Biochemist: How does a nanobody grip a surface where greasy side chains lie among histidines and acids, each needing a different partner? The target is an ATPase from Gammaproteobacteria, possibly just one domain of it.

Target: MHNYTVKYLFNGEPRTHSFELSQARLPVHEAAMHLLQLHLGDAENSLVMPTADSTPEEILEQAERVGLTRIEVVGLAG

Starting nanobody: DVQLVESGGGVVQPGGSLRLSCVASGYTGSILWMGWYRQAPGKEREKVAHITSDGGTAYADSAKGRFTISRDESKNTVYLQMNSLRPEDTAAYYCRAYFPDQFRFYWGQGTLVTVSS

A model of the two together, with the target as the first chain:
């Protein structure tokens, strides 16, 4: 297992989440997808969620549209 | 496979209290988001509360001041402490959680809460 810390702004406010994944790297767009699920994945705004076919760029663009910016994966190698 | 198992439901009088539990198993990695939904007969499912891996919480207006969501130290269990229960709180209560290693949300099977005199 690998530990990751993700730093970002949500509507301009600094936020941090840490979590553990089995994968050895965490690309920024996958971190963005997790953050989208964290903030918007509760079924109220399914129309704003990326689809299974979304590209990394589309995921990052959607994250920015809903206020998730400056996403940085600060790896604490697990 | 990932499973969420709720418990703690039952029949209680108005003004009473219940504590719901949801235990996650069959997963790898961390759980980023855990929450409770409820569905009363004939109504749409609604969010009640959630807690994130950093300890942030959010509550529906109907739950504020009466319900408290929390996680245990192992972080595989989420609780919903329900106080000052009212008949309109009668519903099936469902656990929901997001598992980043599995890249999806899962639902539990539900536990029934009945508030009646």

Structural biologist: Every structure and binding change here is computed rather than measured, reflecting a model's assessment of each predicted interface. Each design is built on the best so far, the reference, and compared with it.

Biochemist: The binder's T52, in CDR2, rests against target L38. What does T52D do?

Structural biologist: It is expected to be a stronger binder and becomes the reference. D52 keeps L38 and reaches target H17, whose imidazole may suit a carboxylate. Elsewhere, binder W33 and D54 gain hydrogen bonds to the target backbone, while S30 loses its backbone pairing with target E20.

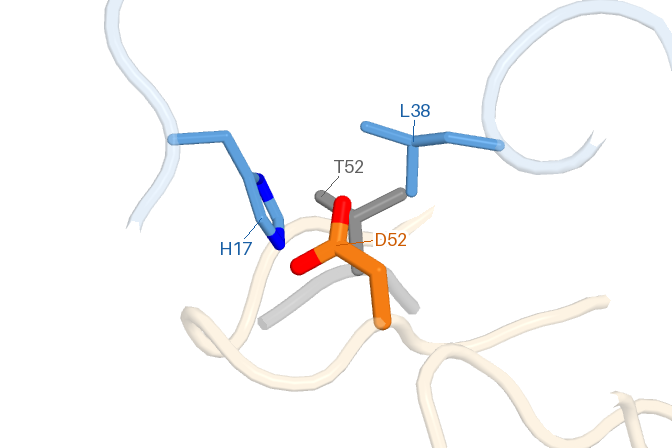
T52D with target H17 and L38, showing the old side chain in gray, the new in orange and target residues in blue. Here and below, any dashes link polar atoms that lie close in one sampled model; the discussion ignores those that don't recur across predictions.

Biochemist: In CDR3, Y98 hydrogen-bonds to target H34 and lies against H34 and Q37. What about Y98F?

Structural biologist: That scores far below the reference, and the binder cannot be placed reliably. Only the hydroxyl is removed, suggesting that its hydrogen bond matters.

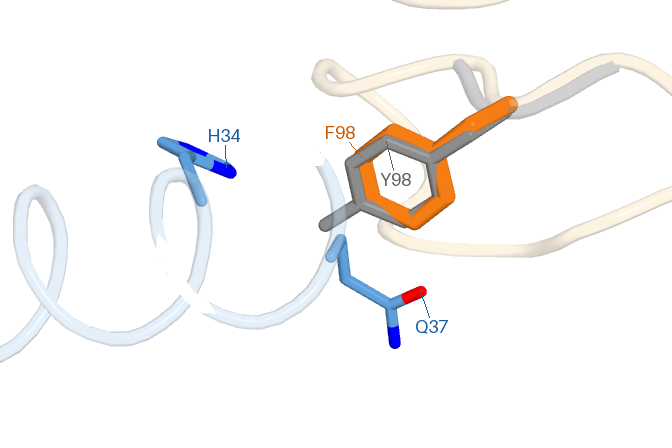
Y98F laid onto the earlier pose, with target H34 and Q37.

Biochemist: CDR1's L32 touches target F19, H34 and L38. How does L32S fare?

Structural biologist: A much weaker binder is expected, with no trustworthy pose. Small, polar serine probably cannot cover that largely hydrophobic patch.

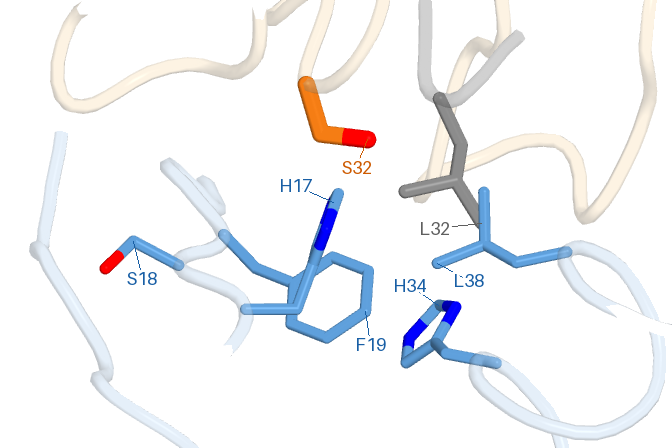
L32S with target F19, H34 and L38.

Biochemist: Binder D54 contacts target H17, hydrogen-bonding to it and to the S18 backbone. And D54T?

Structural biologist: It scores below the reference. Its placement is uncertain, but neutral, branched threonine may be a poor substitute for the carboxylate.

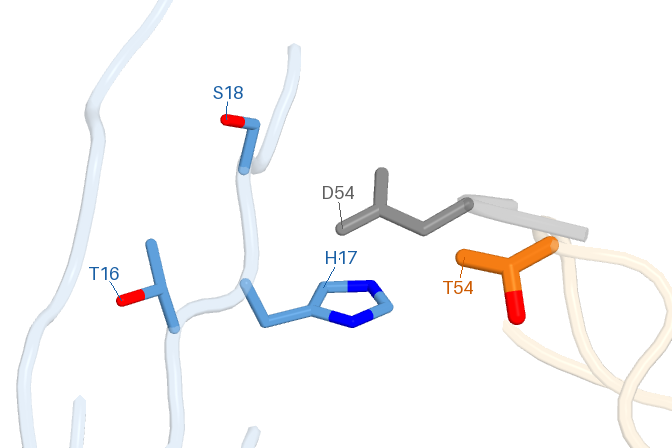
D54T near target T16, H17 and S18.

Biochemist: Next door, binder S53 also hydrogen-bonds to target H17. What happens with S53I?

Structural biologist: The design falls far below the reference, without a dependable pose. Isoleucine's side chain cannot hydrogen-bond, a plausible cause.

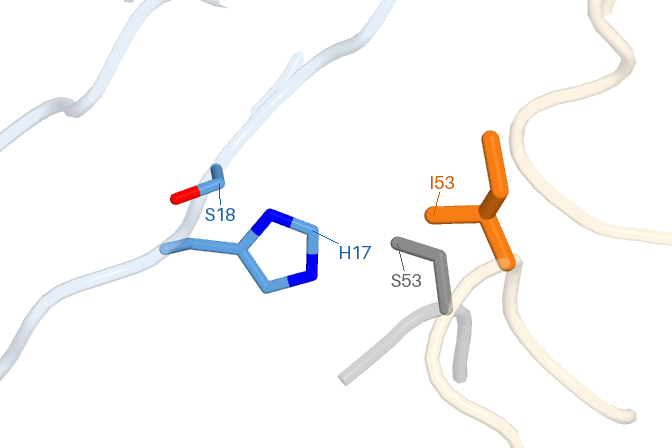
S53I beside target H17 and S18.

Biochemist: And swapping that same partner of target H17 for aspartate, S53D?

Structural biologist: This scores above the reference and is carried forward. D53 keeps the bond to H17, perhaps strengthened by its charge. Binder Y37 and H50 pick up contacts with target D42, though others lapse, including binder D54's bond to target S18.

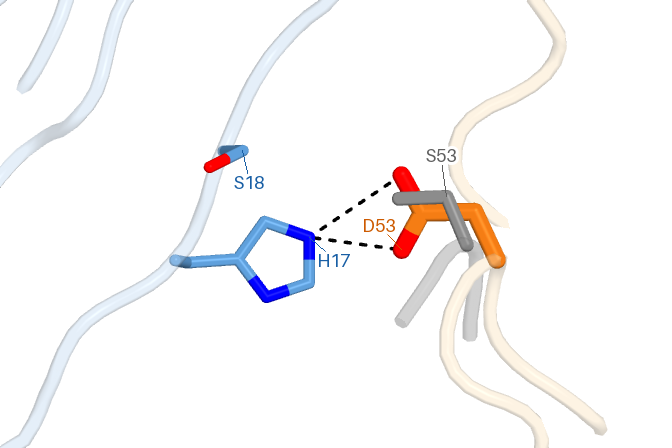
S53D beside target H17 and S18.

Biochemist: Binder D54 still touches and hydrogen-bonds to target H17. Does D54E change anything?

Structural biologist: It scores about level, so D54 stays. Glutamate keeps those contacts and reaches the target's S18 backbone; apparently either acid serves.

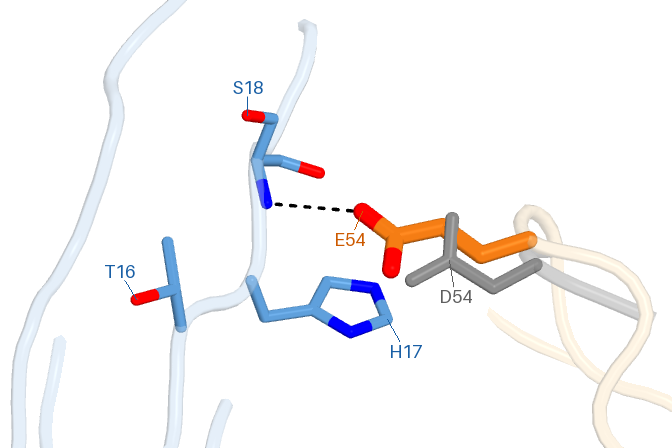
D54E near target T16, H17 and S18.

Biochemist: Q102 in CDR3 has no lasting contact with the target. What of Q102F?

Structural biologist: Predicted binding is essentially unchanged, and the reference stands. The ring finds no partner either, and binder S30 stops leaning on target E20 at no evident cost.

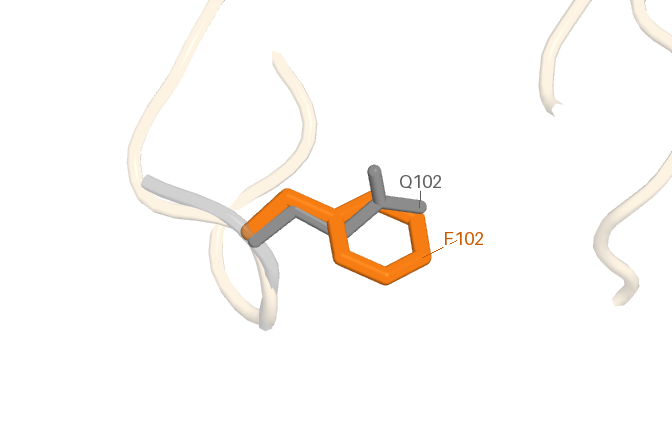
Q102F, with no target residue close enough to draw.

Biochemist: Binder L32 now sits against target F19, Q37 and L38. How about L32Q?

Structural biologist: It is expected to be a far weaker binder, and no reliable arrangement emerges. Glutamine is nearer leucine's size than serine is, so hydrophobic character seems to be what both lack.

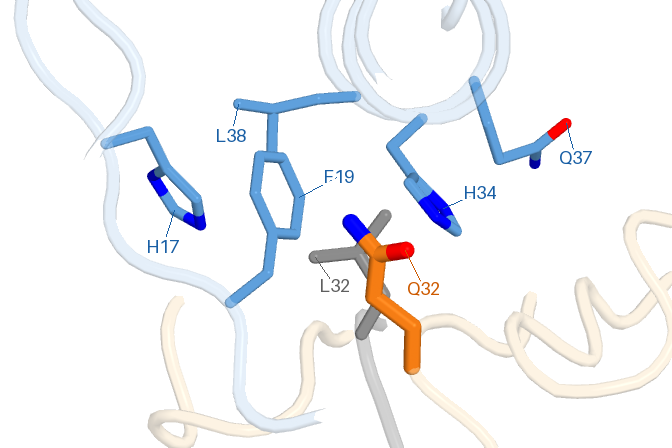
L32Q with target F19, Q37 and L38.

Biochemist: CDR3's F103 lies across the target's helical E30, M33 and H34. What does F103L give?

Structural biologist: A design scoring far below the reference. Leucine retains M33 and H34 but loses E30, so the broader aromatic ring probably covers this helix better.

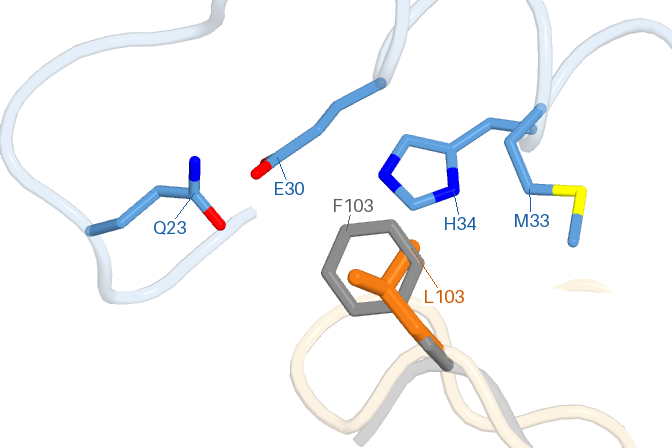
F103L with target E30, M33 and H34.

Biochemist: Binder D53 hydrogen-bonds to target H17. And D53L?

Structural biologist: Much weaker binding is predicted, with the pose unresolved. As with isoleucine, a hydrocarbon side chain likely deprives the histidine of a polar partner.

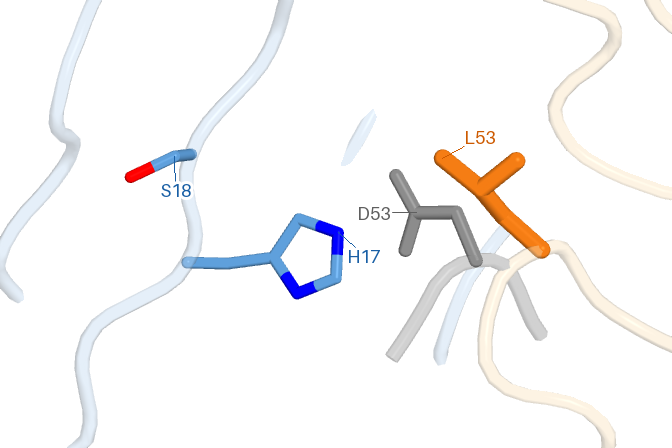
D53L beside target H17 and S18.

Biochemist: Binder Y98 currently bonds to target H34 and rests on Q37. What about Y98R?

Structural biologist: That lands far below the reference and has no convincing placement. Arginine can donate hydrogen bonds but is flexible and positively charged. Taken with phenylalanine, it suggests the site needs ring and hydroxyl together.

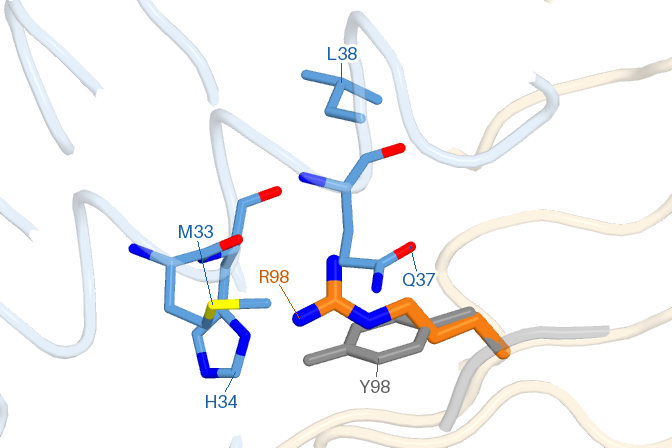
Y98R laid onto the earlier pose, with target H34 and Q37.

Biochemist: A58 in CDR2 makes no consistent target contact. How does A58S do?

Structural biologist: It scores above the reference and replaces it. Serine only grazes target D42, while binder W33 gains a hydrogen bond to target Q37. The benefit may be indirect.

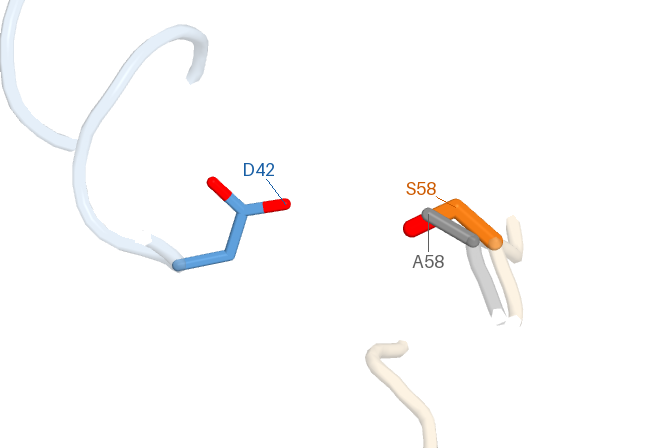
A58S near target D42.

Biochemist: CDR3's F105 began against target Q37 and G41 but has no persistent contact in this reference. What follows from F105T?

Structural biologist: A stronger binder is expected, so the swap is kept. Threonine just brushes Q37. Binder L32 and W33 gain contact with target H34 and Q37 respectively, while binder R96 loses its bond to the target's G41 backbone. Removing an idle ring may let neighbors settle.

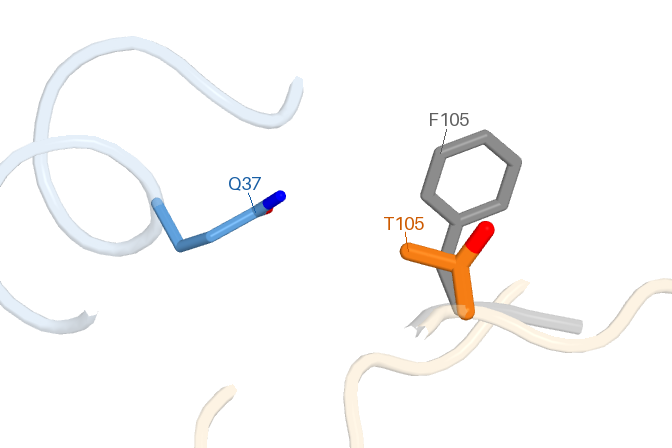
F105T near target Q37.

Biochemist: In this background, binder D54 hydrogen-bonds to target H17. How does D54E compare here?

Structural biologist: It comes out about even and is not adopted. Glutamate touches H17 without the hydrogen bond, so that particular bond seems dispensable.

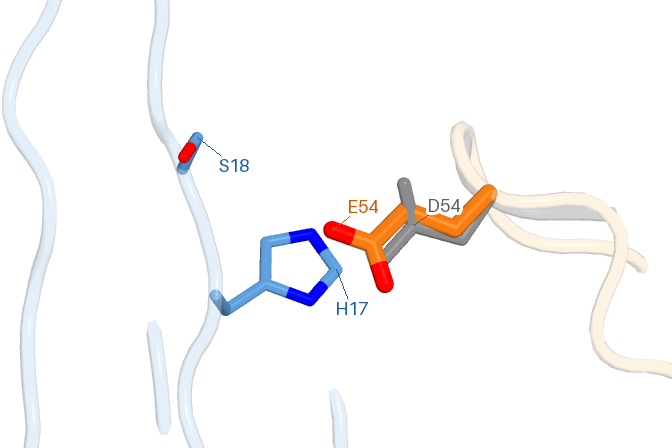
D54E beside target H17 and S18.

Biochemist: Binder Q102 still lacks a regular partner. What does Q102F do now?

Structural biologist: It roughly ties with the reference, which stays. The ring remains unengaged, and contacts shift around binder S30, L32 and Y37 with no apparent net effect.

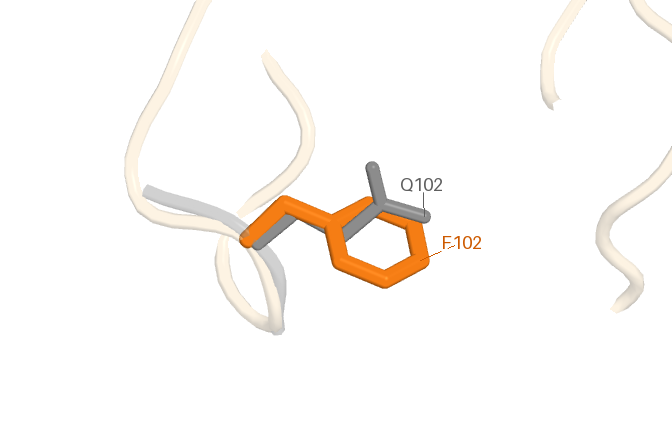
Q102F, with no target residue within drawing range.

Biochemist: G56 in CDR2 has no stable target contact either. And G56D?

Structural biologist: Similar binding is expected, so glycine remains. The acid finds no partner, and binder L32 and W33 lose some packing. Merely adding negative charge to this loop seems insufficient.

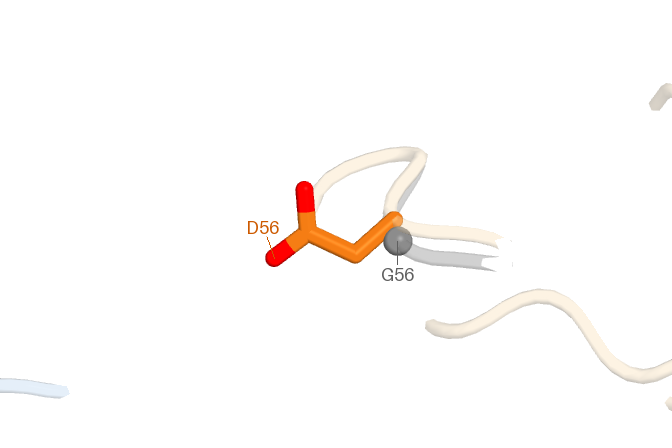
G56D, with no target residue near enough to show.

Biochemist: CDR3's D101 touches target L21 and S22, hydrogen-bonding to the serine's backbone and side chain. What about D101N?

Structural biologist: It scores below the reference. Asparagine keeps L21 and the backbone bond but loses the bond to the S22 hydroxyl, which probably prefers a charged acceptor. Binder S30 and Y37 also lose hydrogen bonds to the target backbone.

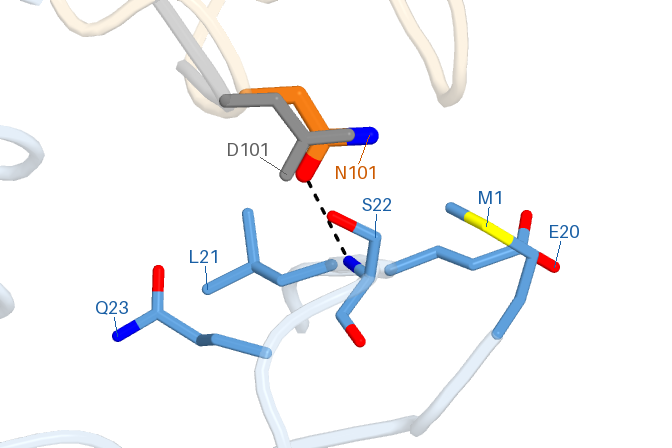
D101N with target E20, L21 and S22.

Biochemist: Which design is best overall?

Structural biologist: The one carrying T52D, S53D, A58S and F105T. It is expected to be a far stronger binder than the start, and its interface is confidently predicted.

Final nanobody: DVQLVESGGGVVQPGGSLRLSCVASGYTGSILWMGWYRQAPGKEREKVAHIDDDGGTSYADSAKGRFTISRDESKNTVYLQMNSLRPEDTAAYYCRAYFPDQFRTYWGQGTLVTVSS

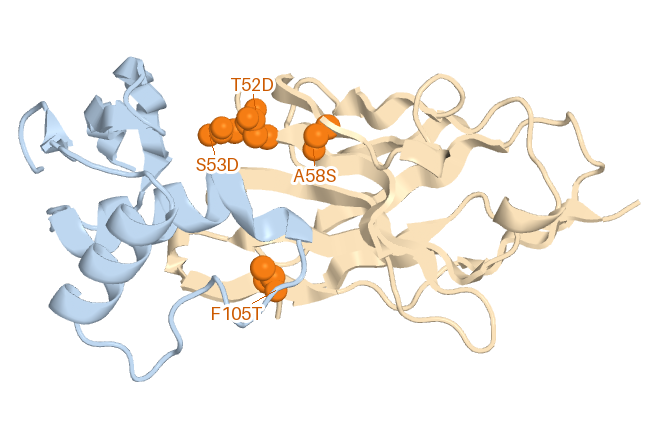
The final complex, with the target pale blue, the binder pale orange and side chains that differ from the start as orange spheres.

Biochemist: So what does this target want from a binder?

Structural biologist: The predictions favor a hydrophobic leucine at binder position 32 against target F19, H34 and L38, a tyrosine at 98 bonding to target H34, and an aromatic ring at 103 spanning target E30, M33 and H34. Around that core they favor acids at binder positions 52 to 54, near target H17, and aspartate at 101 for target S22. Small hydroxyl-bearing residues suit binder positions 58 and 105. Binder W33, Y37 and K47 also engage the target between Q37 and E44, though no swap tests them.

The predictions argue against making binder position 32 polar or 53 greasy, replacing the rings at 98 and 103, dropping the hydroxyl at 98, or neutralizing 54 or 101. A ring or charge added where no partner is in reach, as at 102 or 56, brings no predicted gain.